# Substitutions in a minibinder against a plasmid stabilization protein

A leucine on a loop of the target, a plasmid stabilization protein from unclassified Hydrogenophilales, lay cradled between the second and third helices of an 85-residue starting minibinder.

Target sequence: MTRCSAAWRRALRIDYLSGAAADLEDIKRHYLEAGGKALALRVVRRIRAAVASLADNPHIAPPYELATGLHRLVVAKGAFLAFYRVADHIEVVHVRRAERMPVTAENLEQIG

Starting binder: MSKEAKRVWEKVLKLAKEGKPISFELKLEAYRKLKKSGVSEEKLEAARRILYILNIKGGGTPKKRREAYENPEVQALLKKFNSLQ

Co-folded model of the target and the binder:
Amino acid sequence: MTRCSAAWRRALRIDYLSGAAADLEDIKRHYLEAGGKALALRVVRRIRAAVASLADNPHIAPPYELATGLHRLVVAKGAFLAFYRVADHIEVVHVRRAERMPVTAENLEQIG
Amino acid sequence: MSKEAKRVWEKVLKLAKEGKPISFELKLEAYRKLKKSGVSEEKLEAARRILYILNIKGGGTPKKRREAYENPEVQALLKKFNSLQ
């Protein structure tokens, strides 16, 4: 019986390097303090979802002018940035919270 | 280095040294103005690396921002930047 090969692209694996994992914990802690557990979890989930979408389109974000070899993914209209490298898989190197861009439960959902 | 590039560059460094917030946009502005002003490639590369490090290590708190500025690599790069044309 011939197995049908689906014409579907292979999603790249995504690794968060230790620095990026620590960055996410810092962001979680910030929003836990600023707006409580529900906000903190929504923020982390929003960032993880945006990063996860890279598996299907790894080059959607442009190269980052300040770091050769990195791409800069804008999340929640610039409230967060994820910096990643594309090789045989995706390596998230850093995640940053934008300075002076307030995020609340209400505006996070409306940002999309 | 043009007067405008120098002004923005020095503003970024002052904010970093003081542990004050530095917007992502201001760091990009500093880089782009230095590039447009025609500084040497080596001077521009030093600036790029400094700004990158300030961006990835310098967020969250005044202490983290000052520590990023005081990072030995940043300080060595600043000496290199200041010695280049």

That leucine, L66, belonged to a site that also included target Y64, a strand carrying H94 and R96, and a helix bearing D26. Every complex described here was modeled, and every outcome is a prediction rather than a measurement. Each candidate introduced substitutions into the running best, initially the starting binder.

## Y to W at position 31, R to A at position 32

Predicted binding was far weaker. In helix 2, Y31 had rested against target L66 while R32 formed a salt bridge with target E65. The candidate could not be placed reliably, and neither substitution could be singled out.

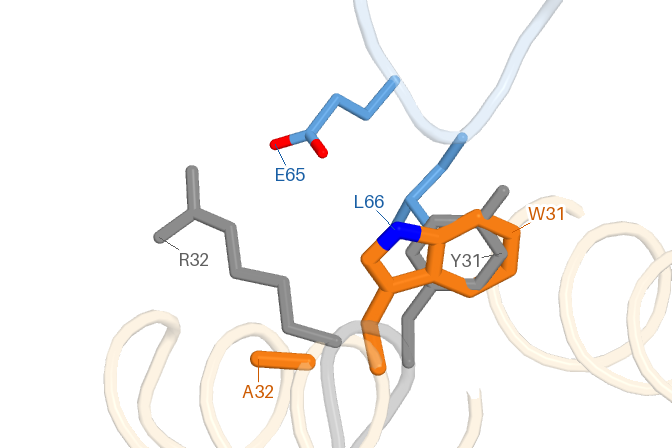
Y to W at position 31 and R to A at position 32 are overlaid on the earlier pose, with old side chains gray, new ones orange, and target E65 and L66 blue. In every panel, a dashed line is a polar contact in that particular model; the discussion ignores those that don't recur across predictions.

## F to L at position 24, G to F at position 60

This pair was predicted to improve binding and became the running best. In helix 2, F24 had contacted target L81, whereas L24 met Y64 and R72. Loop residue G60 had only grazed the target, but F60 lay against its I27, H30 and R97. Added nonpolar contact plausibly helped, as might a new salt bridge from binder E25 to target R100, though the contributions were not separated.

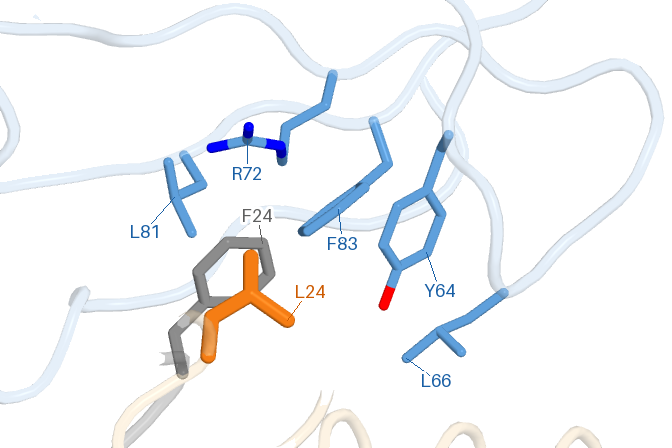
F to L at position 24 appears with target Y64, L66, R72, L81 and F83.

## P to L at position 21, I to V at position 56

The candidate was inferior by the score. L21 kept the loop's contact with target E99, and V56 in helix 3 touched target F83 as well as H94, which I56 had already met. These contacts did not explain the loss.

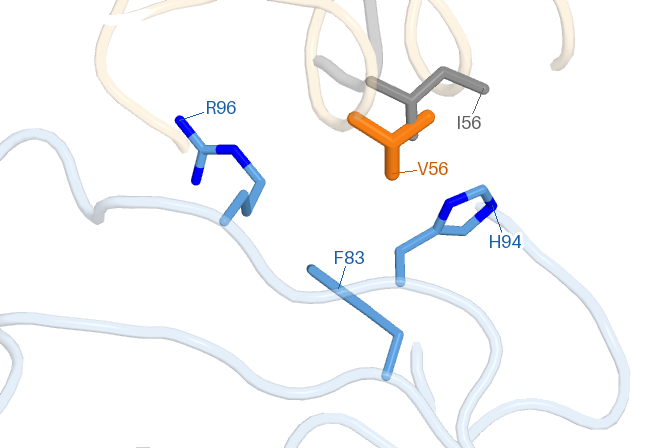
I to V at position 56 is shown beside target F83, H94 and R96.

## R to K at position 48, F to Q at position 60

Predicted binding was reduced, and the binder's placement was uncertain. R48 in helix 3 had touched target L66 and hydrogen-bonded to its backbone, while F60 had covered target I27 and H30. Losing either the guanidinium group or the ring could have mattered.

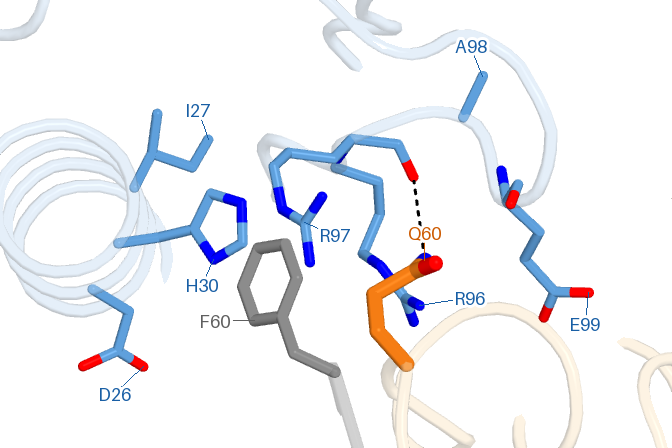
F to Q at position 60 appears among target residues including I27, H30 and R97.

## E to A at position 25, Y to H at position 31

These helix 2 substitutions brought a predicted loss. A25 gave up the salt bridge to target R100, while H31 stayed against target L66 and added a hydrogen bond to E65. That bond apparently could not offset the missing charge, the smaller ring, or both.

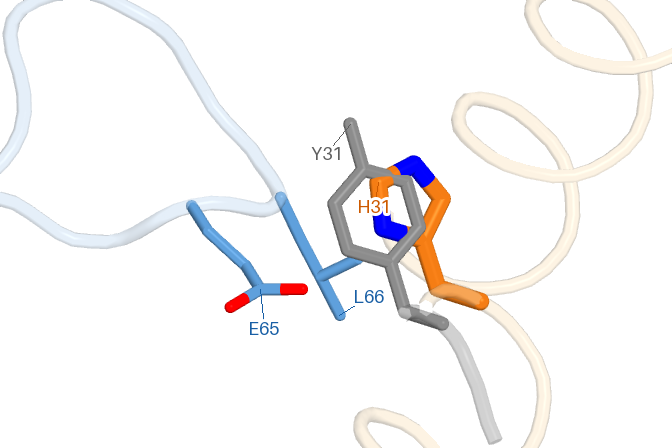
Y to H at position 31 is shown with target E65 and L66.

## F to R at position 60

Arginine was predicted to impair binding. It lost the ring's contacts with target I27 and H30 and set a positive charge beside target R97. Poorer packing and repulsion were likely causes, and binder E25 also lost its salt bridge.

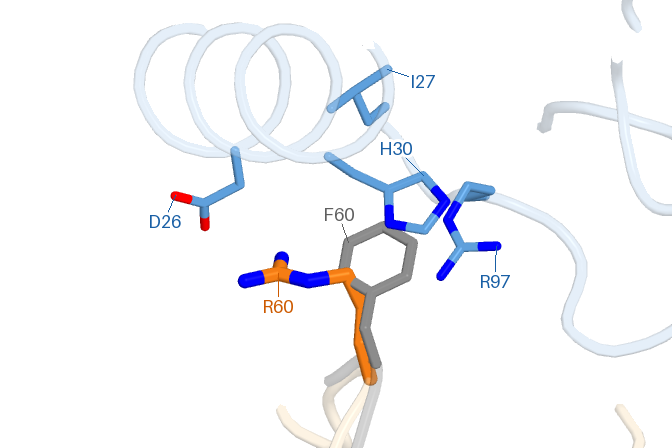
F to R at position 60 appears with target D26, I27, H30 and R97.

## L to K at position 24, I to A at position 56

A large predicted loss followed, with no dependable model of the complex. L24 had met target Y64 and R72, and I56 target H94. Placing lysine near an arginine or trimming a nonpolar contact could each have been costly.

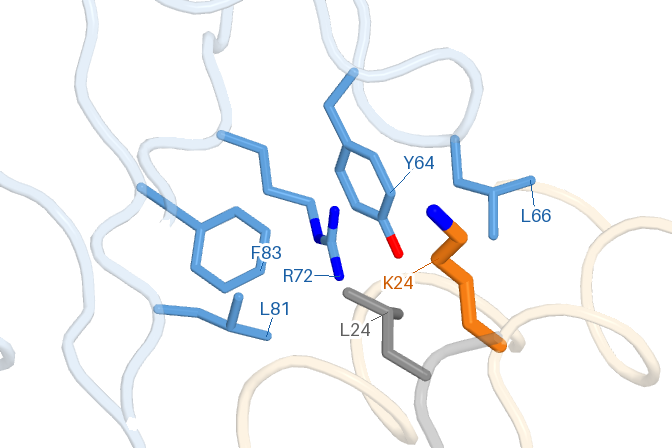
L to K at position 24 is drawn with target Y64, L66, R72, L81 and F83.

## Y to N at position 52

Predicted binding was stronger, and N52 was carried forward. In helix 3, tyrosine had spread across target Y64, L66, A67 and H94, hydrogen-bonding to H94. Asparagine kept contact with Y64 and L66 and hydrogen-bonded to Y64 instead. A compact amide seemingly suited this space better, despite touching less of the target.

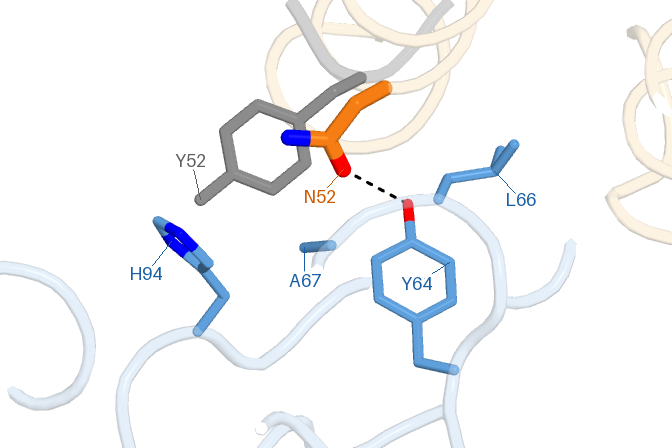
Y to N at position 52 appears with target Y64, L66, A67 and H94.

## R to Q at position 65

Glutamine was inferior by the score. In helix 4, R65 had formed a salt bridge with target E99 while lying near the like-charged R97; Q65 made no lasting contact. Binder F60 also slipped off target H30. These losses may have outweighed any relief from repulsion.

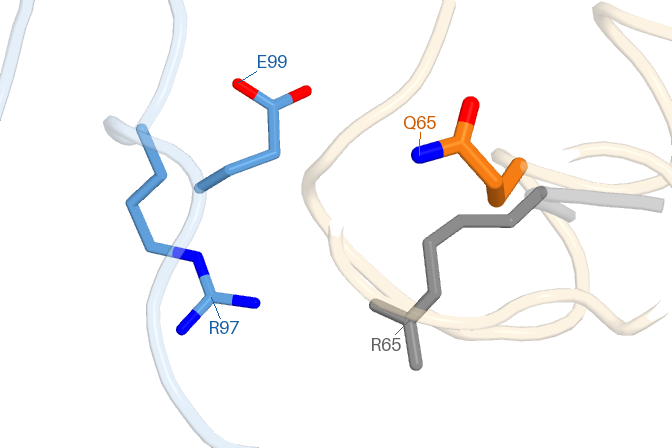
R to Q at position 65 is shown with target R97 and E99.

## Y to L at position 31

Predicted binding was weaker. Tyrosine had pressed against target L66, which leucine only brushed, and neighboring binder R32 lost its salt bridge to target E65. The tyrosine's reach probably supported this edge of the interface.

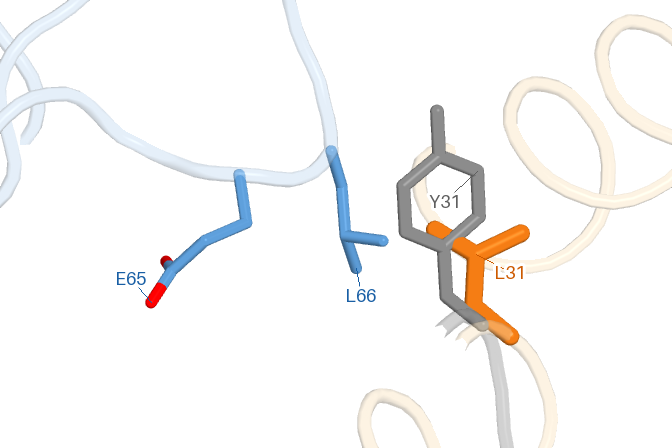
Y to L at position 31 appears beside target E65 and L66.

## L to M at position 28, N to W at position 55

The pair was predicted to impair binding severely and gave no trustworthy pose. L28 in helix 2 had contacted target L66, and N55 in helix 3 had hydrogen-bonded to target Y64 and R96. Tryptophan probably could not reproduce those bonds, though methionine may have shared the blame.

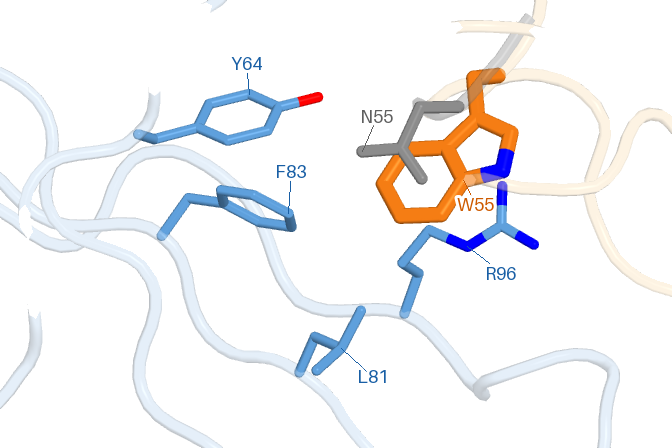
N to W at position 55 is drawn with target Y64, L81, F83 and R96.

## L to F at position 28

The result was a predicted loss. Phenylalanine reached beyond target L66 to Y64, E65 and R72, but binder L24 lost contact with target L81. The larger ring may have gained its contacts by crowding a neighbor.

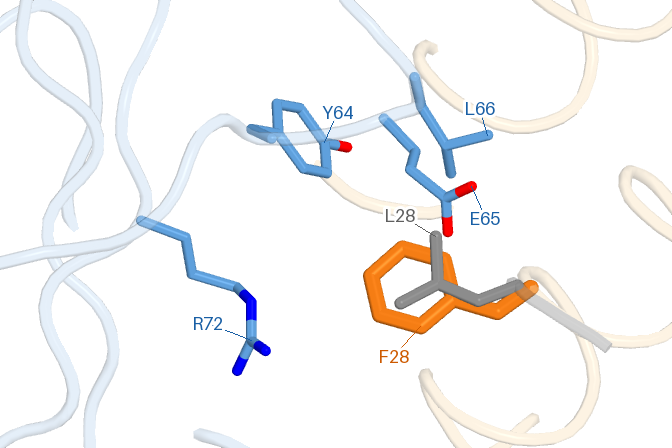
L to F at position 28 appears with target Y64, E65, L66 and R72.

## K to F at position 27

Predicted binding was greatly improved, making this candidate the running best. Direct contacts did not explain it: in helix 2, lysine had scarcely reached target L66, and phenylalanine only skimmed L66 and R96. The pose shifted, however. Binder I22 gained a backbone hydrogen bond to target R96, and binder P21 and L24 met target E99 and Y64, respectively, while binder E25 and L51 lost contacts. The benefit was plausibly indirect, through a reseating of the binder.

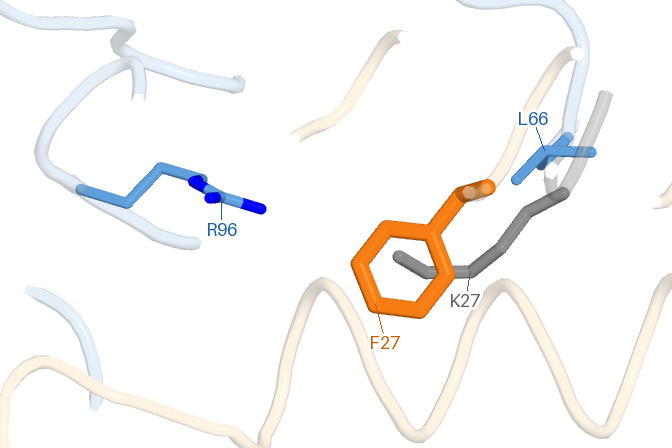
K to F at position 27 is shown with target L66 and R96.

## S to Y at position 23, N to Y at position 52

This candidate was far inferior by the score. Y23 stayed against target E99 and R100 but lacked the loop serine's hydrogen bond to the E99 backbone. Y52 again bonded to target H94 instead of Y64, and binder I22 lost its backbone bond. The result agreed with the earlier preference for N52, although either tyrosine could have contributed.

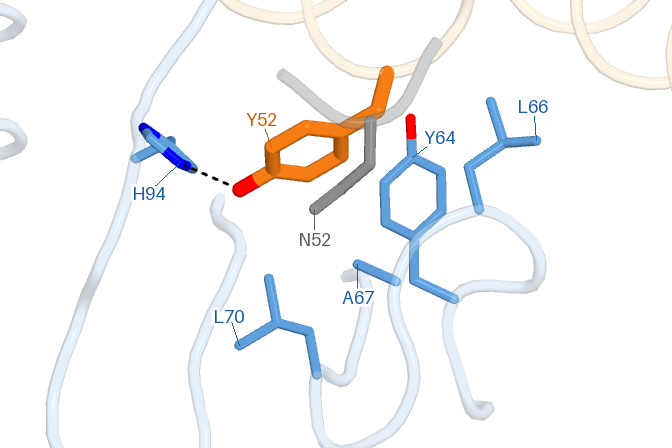
N to Y at position 52 appears with target Y64, L66, A67, L70 and H94.

## K to Q at position 20

Predicted binding was essentially unchanged, and K20 was retained. Neither side chain at this loop position engaged the target consistently.

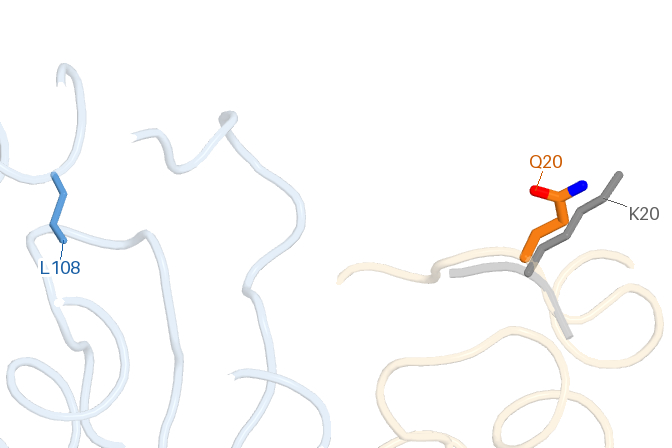
K to Q at position 20 is drawn with target L108.

## P to S at position 21, N to W at position 55

Predicted binding was sharply reduced. S21 lost proline's contact with target E99. W55 lay against target F83 and R96, with a backbone bond to R96, but forfeited asparagine's bonds to Y64 and H94. The pose moved, and binder I22 and L24 lost contacts. Tryptophan again looked too bulky, though it was never tested alone.

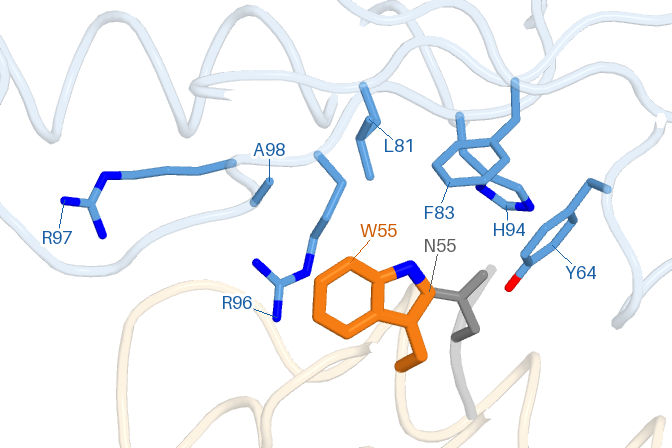
N to W at position 55 appears among target residues including Y64, F83, H94 and R96.

## T to Q at position 61

The score was about level, so T61 stayed. The loop threonine had rested on target D26, whereas glutamine hardly reached D26 or R29. Binder E25 regained its salt bridge with target R100, perhaps compensating.

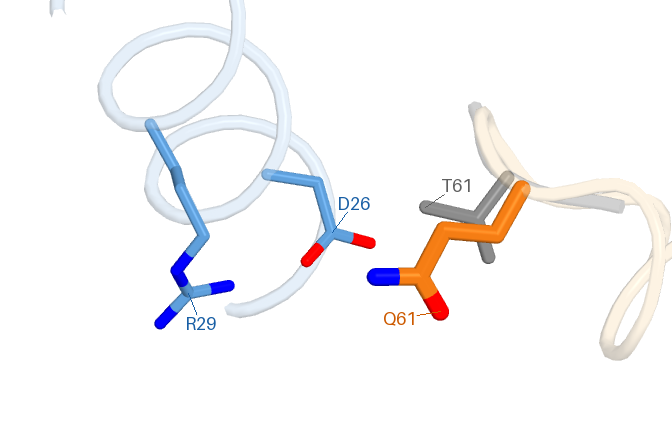
T to Q at position 61 is shown beside target D26 and R29.

## L to I at position 51, K to R at position 64

Together these produced a large predicted loss. I51 in helix 3 contacted target L66 more fully than leucine had, and R64 in helix 4 formed salt bridges with target D23 as well as D26. However, binder N52 traded its hydrogen bond to target Y64 for one to the L66 backbone, and binder Y31 and R32 lost packing against target E65. That rearrangement may have outweighed the added contacts.

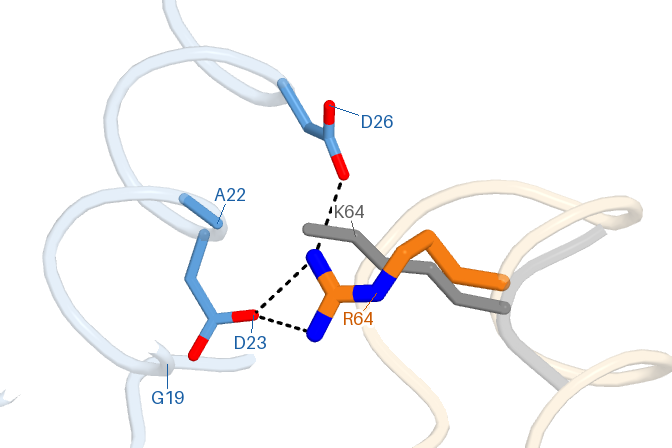
K to R at position 64 appears with target G19, A22, D23 and D26.

## The final design

The overall best was the candidate with K to F at position 27, which also carried F to L at position 24, Y to N at position 52 and G to F at position 60. Its predicted binding was far stronger than the starting binder's, and its interface was modeled with confidence.

Final binder: MSKEAKRVWEKVLKLAKEGKPISLELFLEAYRKLKKSGVSEEKLEAARRILNILNIKGGFTPKKRREAYENPEVQALLKKFNSLQ

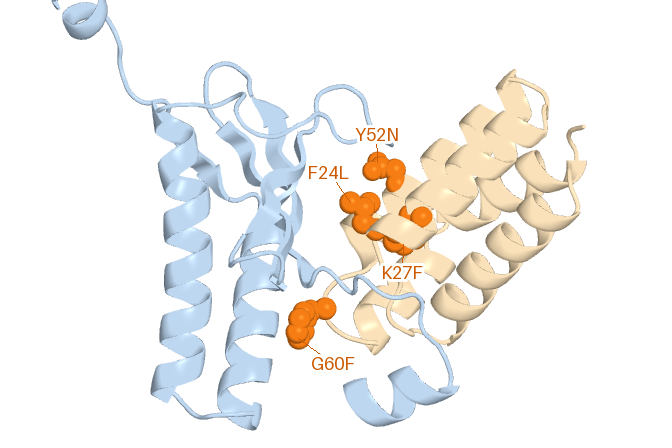
The whole final complex shows the target in pale blue, the binder in pale orange and the substituted side chains as orange spheres.

## What the target wants from a binder

The predictions favored surrounding target L66 with binder L28, Y31 and R48, while binder L24 covered target Y64, R72, L81 and F83. Compact amides at binder positions 52 and 55 supplied hydrogen bonds to target Y64, and nonpolar binder I56 met target F83 and H94. Phenylalanine was preferred at position 60, against target I27, H30 and R97, and at position 27, apparently for its effect on the pose. Binder R32 and K64 complemented acidic target E65 and D26.

The predictions disfavored aromatic bulk at binder positions 28 and 52, leucine at 31, arginine at 60 and glutamine at 65. Tryptophan at 55 and lysine at 24 also looked unfavorable, though only in paired substitutions. Side chains that fitted alongside their neighbors tended to fare better than those that merely touched more of the target.